Scientist: How does a nanobody grip a site made mostly of loops, where acidic side chains and backbone groups lie among hydrophobic patches? The target is a 2Fe-2S iron-sulfur cluster binding domain-containing protein from Pseudomonadota.

Target: MARMTVVDRDGKEHAIDAKPGMKLMEILRELDYGVAAICGGLCSCATCHVFIDEAWVARVPKKQSDEQDLLNELPDYQPATSRLSCQVDFTEALDGLKVTIAADT

Starting nanobody: QVQLQESGGGLVQPGGSLRLSCAASGFDFGRYFMYWVRQAPEKGLEWVSTISGKGTVTYYKDSVKGRFTVSRDNAKNTLYLQMNSLKPEDAAQYYCARLSYKYGDELYRGQGTQVTVSS

Folding the sequences together gives this model.
């Protein structure tokens, strides 16, 4: 099991445990305060938008062009930290990851 | 308060066309991604289409791609779904939707409009 800190839309931090080996979105969609993921991870809706804590951004896989194209349309896009969580594998290397749930758009 | 009202549903034969409309109010419509979702009897809510706030990018569920076209008129606060070559599997209650932040992954949506496809 790995640990994660999730900051909800009200700014409250939640410590959670999650099994590595799934997409970050799959973990976050199960949380009451989490992401909607309405397209189911097809990189087609942007409802899984999160901000990766700056201490962690170098450890996550790099963005692909499809993800970047969708992120560019978000009013709250932050180039350094914005990711679509359906495009991030939650691995053992990300044990201790901190993410912030983006506000609705 | 956010309000969404769908219209334009009806009964069509297979291969027919419908154009759905969604009147939006209570928020800055042009800033928000909008979605079309649908629900058939005994099924969960199914994502159909996405359109960005400015209307510059659109996405479709594979089974409707090439047949459905989402569009928006931000001056009229209206979202549209043009549905062509309708199939029996497209029959559902259709909702326009905006993401809600109040209760996690909840959607603001209207009452929906029924699309029925019968031979």
């Amino acid at each position: 099991m790995a640990r994660m800190t999730v900051v909800d839309r009200d700014g409250k931090e939640h410590a959670i445990d999650a099994k590595p080996g799934m997409k970050l979105m799959e973990i976050l969609r199960e949380l009451d305060y989490g992401v909607a993921a309405i397209c189911g991870g097809l990189c087609s809706c942007a409802t899984c938008h999160v901000f990766i804590d700056e201490a962690w951004v170098a450890r996550v896989p790099k963005k692909q062009s499809d993800e970047q194209d969708l992120l560019n349309e978000l009013p709250d896009y932050q180039p350094a930290t914005s990711r679509l969580s359906c495009q991030v594998d939650f691995t053992e290397a990300l044990d201790g990851l901190k993410v912030t749930i983006a506000a609705d758009t | 308060q956010v309000q969404l009202q769908e219209s334009g549903g009806g009964l069509v034969q297979p291969g027919g066309s419908l154009r759905l409309s969604c009147a939006a109010s209570g928020f800055d419509f042009g800033r928000y991604f909008m979605y079309w979702v649908r629900q058939a009897p005994e099924k969960g809510l199914e994502w159909v289409s996405t359109i960005s706030g400015k209307g510059t990018v659109t996405y479709y569920k594979d089974s409707v791609k090439g047949r459905f076209t989402v569009s928006r008129d931000n001056a009229k606060n209206t979202l549209y779904l043009q549905m062509n070559s309708l199939k029996p599997e497209d029959a559902a209650q259709y909702y326009c939707a905006r993401l809600s932040y109040k209760y996690g992954d909840e959607l603001y949506r209207g009452q929906g409009t029924q699309v029925t496809v019968s031979s």

Colleague: It has to cover the nonpolar surface while giving buried polar groups partners. Structures and mutation effects here are all computed, not measured. Numbering is sequential along each chain rather than by an antibody scheme.

Scientist: What does p.Gly53Arg do in the binder's CDR2?

Colleague: Predicted affinity is essentially unchanged. Glycine has no consistent contact, while arginine hydrogen-bonds to the backbone of target Glu73 and meets Pro75. These contacts bring no evident benefit, so the working design keeps glycine.

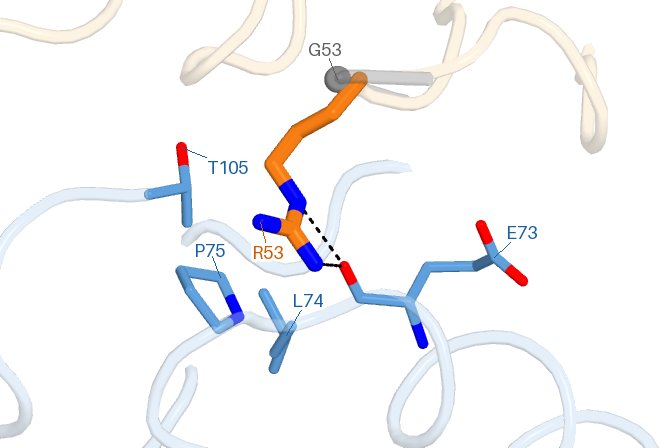
The p.Gly53Arg site, with the old residue gray, the new orange, and target Glu73, Leu74, Pro75 and Thr105 blue. These views use one predicted model apiece and draw its polar contacts as dashes; the description keeps to bonds found in a majority of the models.

Scientist: And p.Thr50Met, in the same loop?

Colleague: It is predicted to bind far more weakly. Threonine hydrogen-bonds to the backbone of target Ser44 and rests against Cys45. Methionine is longer and lacks the hydroxyl, which may matter, but the variant cannot be reliably placed.

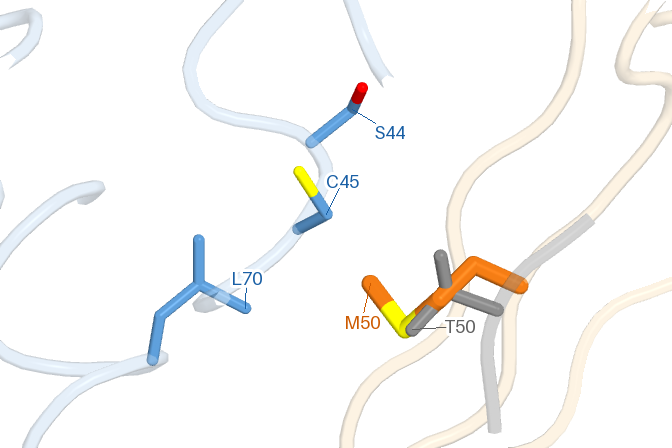
Mutation p.Thr50Met beside target Ser44, Cys45 and Leu70.

Scientist: What about p.Val57Leu, also in CDR2?

Colleague: Predicted affinity increases, and leucine enters the working design. Valine contacts target Glu73, whereas leucine also reaches Leu70, probably burying more nonpolar surface.

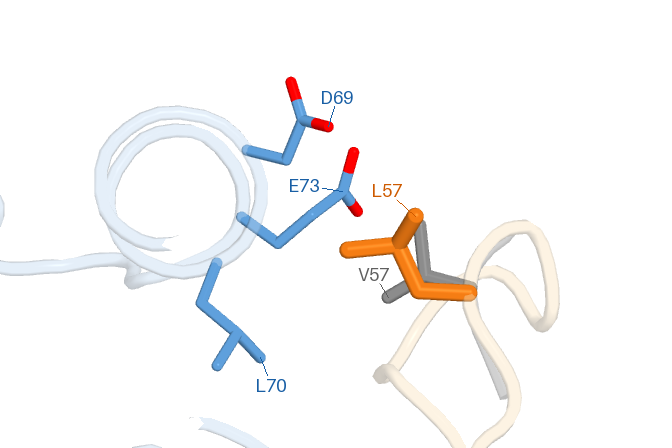
Mutation p.Val57Leu with target Asp69, Leu70 and Glu73.

Scientist: How does nearby p.Ser52Arg fare?

Colleague: It greatly underperforms in silico. Serine lies against target Glu73, so a positive charge looks attractive, yet no dependable pose emerges. Arginine may simply be too large here.

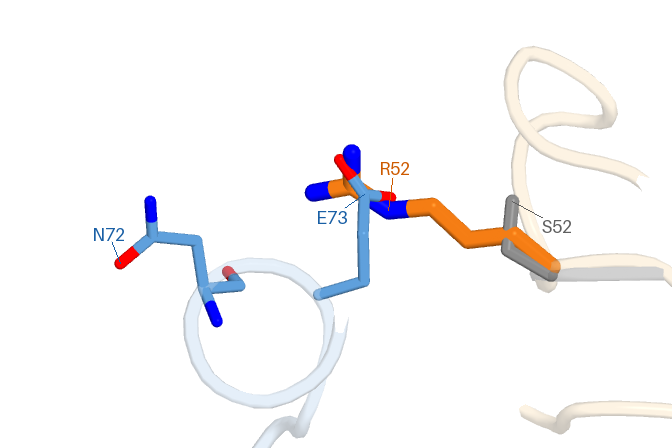
Variant p.Ser52Arg laid onto the earlier pose, near target Asn72 and Glu73.

Scientist: Suppose CDR1 takes p.Arg31Gly, p.Tyr32Ala and p.Phe33Tyr together?

Colleague: They are predicted to destabilize the complex. Binder position 31 loses most of its contact with target Pro75, and position 32 its faint touch on target Asp104. The new tyrosine keeps phenylalanine's partners and bonds to target Leu70's backbone, but binder Tyr35 loses its hydrogen bond to target Cys45's backbone. No single mutation can be blamed.

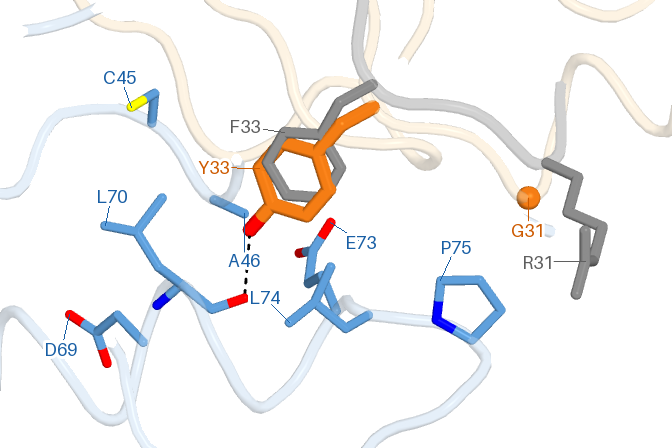
Mutations p.Phe33Tyr and p.Arg31Gly with target Ala46, Leu70, Glu73 and Pro75.

Scientist: What of p.Ser52Thr, with p.Tyr101Asn and p.Asp105Gly in CDR3?

Colleague: This variant is predicted to bind far more tightly, and all three are carried forward. Threonine retains the contact with target Glu73. Tyrosine's packing against target Arg9 and Ala103 gives way to asparagine's light touch on Arg9 and Asp104. Glycine, replacing an aspartate with no steady partner, skims target Arg9, Gly34 and Ala36. Removing negative charge near an acidic target may help, but the contacts don't explain so large a gain.

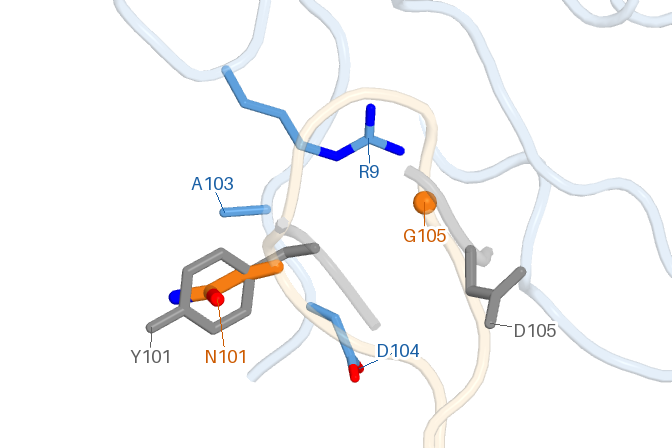
Mutations p.Tyr101Asn and p.Asp105Gly with target Arg9, Ala103 and Asp104.

Scientist: And p.Thr52His?

Colleague: Predicted affinity decreases sharply. Histidine adds a hydrogen bond to target Glu73, but binder Thr56 loses its own, and binder Phe33 and Leu57 separate from target Ala46 and Asp69, respectively. The ring probably crowds its neighbours.

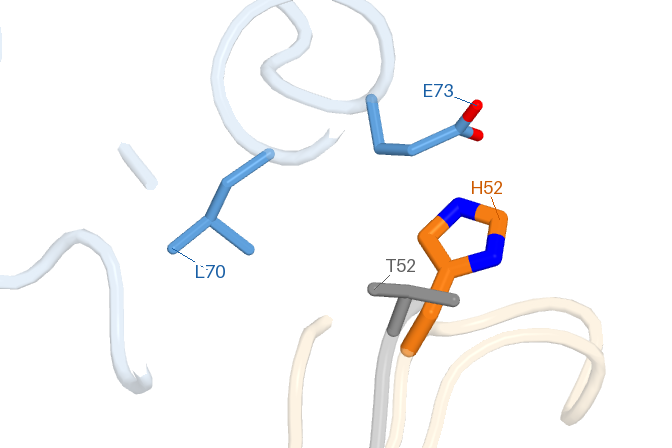
Mutation p.Thr52His beside target Leu70 and Glu73.

Scientist: What happens with p.Gly105Phe?

Colleague: It underperforms in silico. Phenylalanine lies against target Val35 and Ala36, where glycine only grazes the surface. Glycine's backbone freedom may be worth more than that packing.

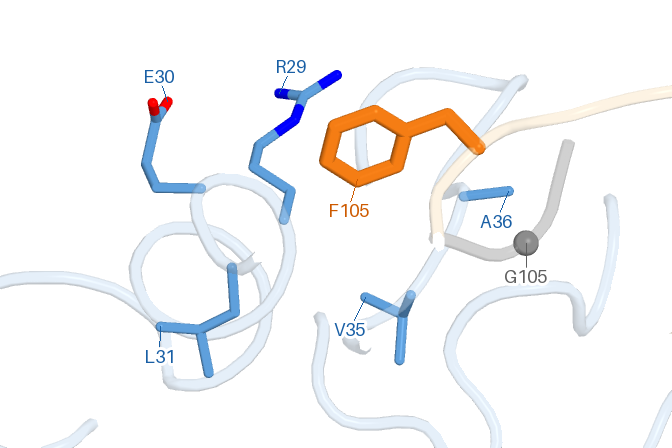
Mutation p.Gly105Phe, with the old binder laid onto the new pose, near target Val35 and Ala36.

Scientist: And p.Tyr103Arg in CDR3?

Colleague: It outperforms the working design in silico and replaces it. Both side chains contact target Asp32 and Tyr33. Arginine plausibly complements the aspartate's charge, although no salt bridge appears.

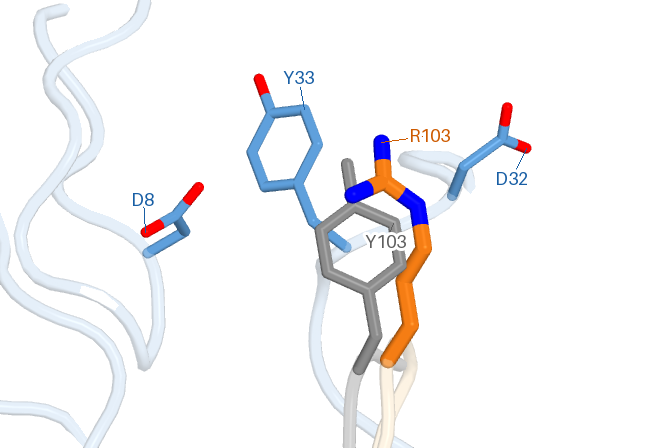
Mutation p.Tyr103Arg with target Asp8, Asp32 and Tyr33.

Scientist: How about p.Thr50Trp, p.Leu57Tyr and p.Tyr59Thr across CDR2?

Colleague: They are predicted to destabilize the complex severely. The original threonine engages target Ser44 and Cys45, the leucine Asp69 and Glu73, and the tyrosine Ser44 and Leu70. The variant has no trustworthy pose, though bulk at binder position 50 is a suspect, given the methionine result.

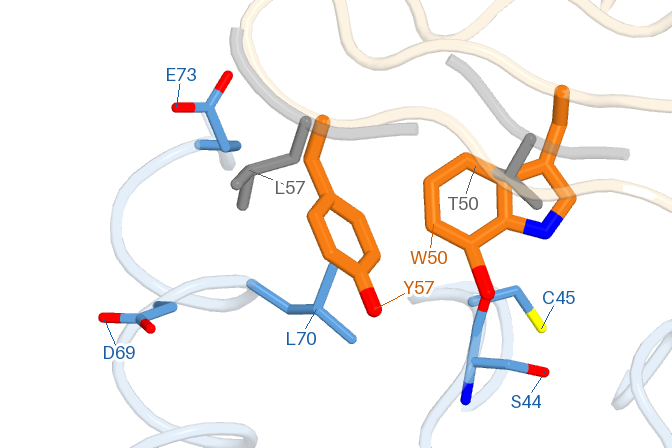
Mutations p.Thr50Trp and p.Leu57Tyr with target Ser44, Cys45, Asp69 and Glu73.

Scientist: What do p.Thr52His, p.Thr56Lys and p.Leu99Val do together?

Colleague: Predicted binding is much weaker. Histidine stays against target Glu73, and lysine replaces threonine's hydrogen bond there with a salt bridge. In CDR3, valine keeps target Thr47 and adds Ile38 and Asp104. However, binder Arg31 loses target Pro75 and its salt bridge to Asp104. Histidine alone is already costly, so the other two remain hard to judge.

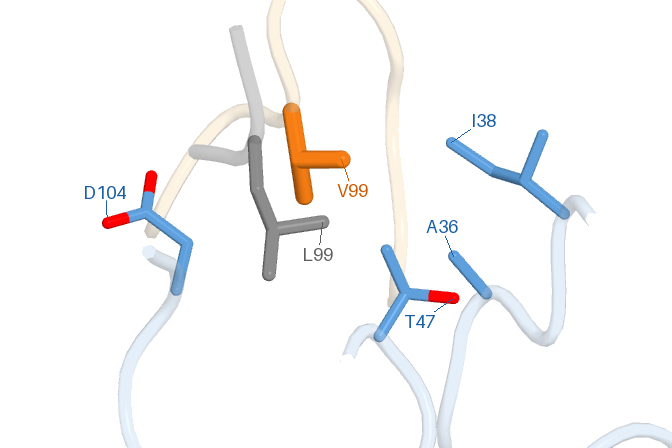
Mutation p.Leu99Val among target Ala36, Ile38, Thr47 and Asp104.

Scientist: And p.Arg31Ala, p.Thr56Val and p.Gly104Ser?

Colleague: Predicted affinity decreases steeply. Alanine gives up the salt bridge to target Asp104, and valine the hydrogen bond to Glu73. Serine keeps glycine's backbone bond to target Asp32 and adds bonds to the Leu31 and Val35 backbones, but binder Arg103 loses its packing. The new bonds apparently cannot compensate.

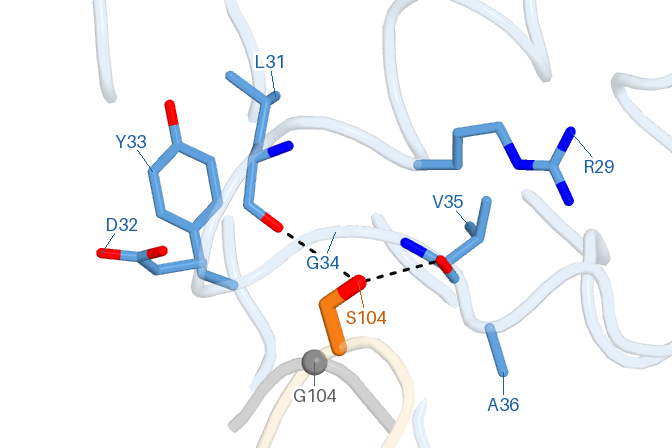
Mutation p.Gly104Ser with target Leu31, Asp32, Tyr33 and Val35.

Scientist: What about p.Thr56Val with p.Lys102Val and p.Arg103Glu?

Colleague: That combination underperforms in silico. The valines forfeit the hydrogen bond to target Glu73 and a glancing contact with Arg9. Glutamate leaves target Asp32 and Tyr33, perhaps through charge repulsion, and binder Gly104 loses its backbone bond.

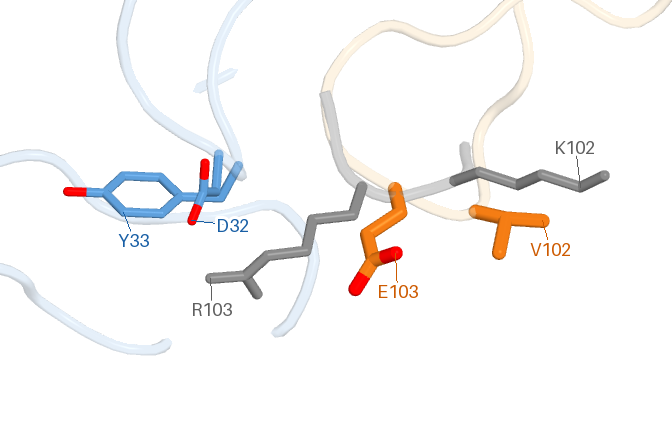
Mutations p.Arg103Glu and p.Lys102Val near target Asp32 and Tyr33.

Scientist: How do p.Tyr35Phe, p.Gly105Ser and p.Leu107Phe fare?

Colleague: They are predicted to destabilize the complex greatly. In CDR1, phenylalanine preserves packing with target Ile38, Cys45 and Thr47 but lacks the hydroxyl that bonds to Cys45's backbone. Serine meets target Ala36, while binder position 107 loses target Ile38. Either loss could contribute.

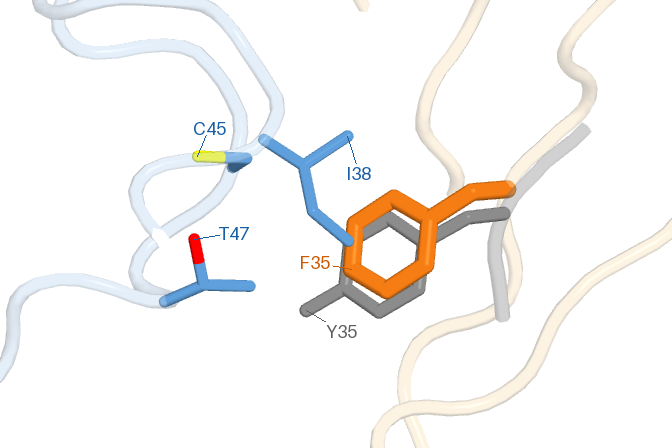
Mutation p.Tyr35Phe with target Ile38, Cys45 and Thr47.

Scientist: And p.Leu107Met alone, in CDR3?

Colleague: It is predicted to bind more weakly. Both residues contact target Ile38, so the partners offer no explanation. Branched leucine may fit better than flexible methionine.

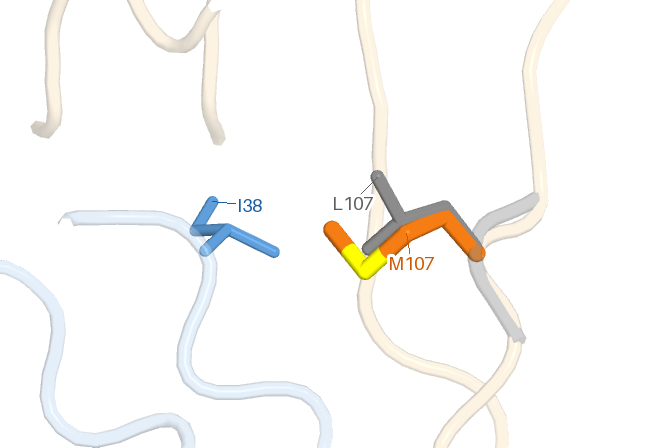
Mutation p.Leu107Met beside target Ile38.

Scientist: What does p.Gly104Tyr do?

Colleague: It underperforms by a wide margin in silico. Tyrosine leans on target Asp32 but loses glycine's backbone bond to it, and binder Arg31 and Asn101 lose contacts too. The loop probably cannot accommodate the ring without shifting.

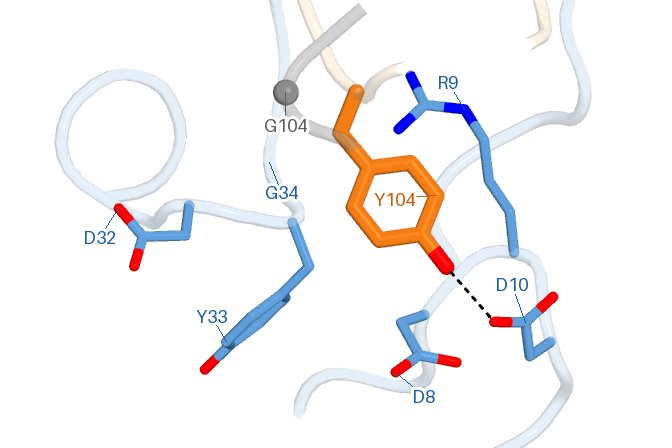
Mutation p.Gly104Tyr near target Arg9, Asp32 and Tyr33.

Scientist: And p.Lys102Trp, in that same loop?

Colleague: Predicted affinity decreases. Either side chain only brushes target Arg9, so the contacts leave this unexplained.

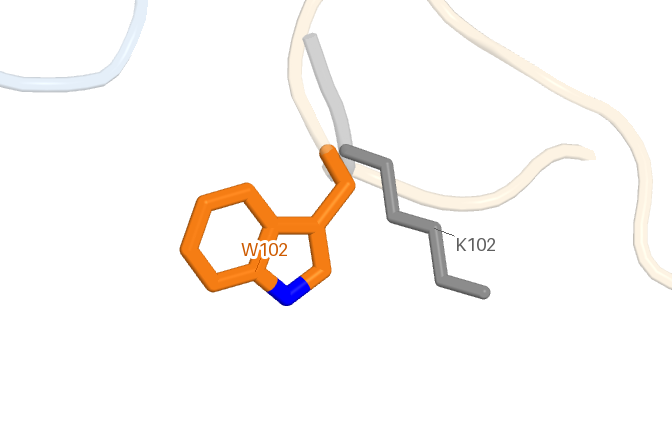
Mutation p.Lys102Trp, with no target residue close enough to draw.

Scientist: Which design ranks highest overall?

Colleague: The one carrying p.Ser52Thr, p.Val57Leu, p.Tyr101Asn, p.Tyr103Arg and p.Asp105Gly. Its interface is confidently modelled, and it is predicted to bind far more tightly than the start.

Its sequence: QVQLQESGGGLVQPGGSLRLSCAASGFDFGRYFMYWVRQAPEKGLEWVSTITGKGTLTYYKDSVKGRFTVSRDNAKNTLYLQMNSLKPEDAAQYYCARLSNKRGGELYRGQGTQVTVSS

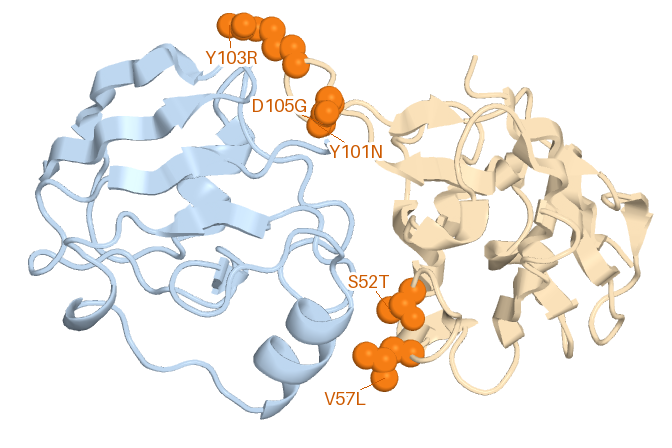
The whole final complex, with the target pale blue, the binder pale orange and side chains that differ from the start as orange spheres.

Scientist: So what does this target want from a binder?

Colleague: The predictions favor an aromatic core, with binder Phe33 against target Leu70 and Leu74, binder Tyr35 and framework Trp47 around target Ile38, and binder Tyr59 over target Ser44 and Leu70. Hydroxyls on binder Tyr35, Thr50 and Thr56 serve the target's Cys45 backbone, Ser44 backbone and Glu73, respectively. Binder Arg31 and Arg103 face target aspartates.

Elsewhere on the binder, they favor leucine at 57 and 107, a small residue at 52, and glycine at 104 and 105. They disfavor bulk at 50, 52 and 104, and new contacts that come at the expense of existing hydrogen bonds.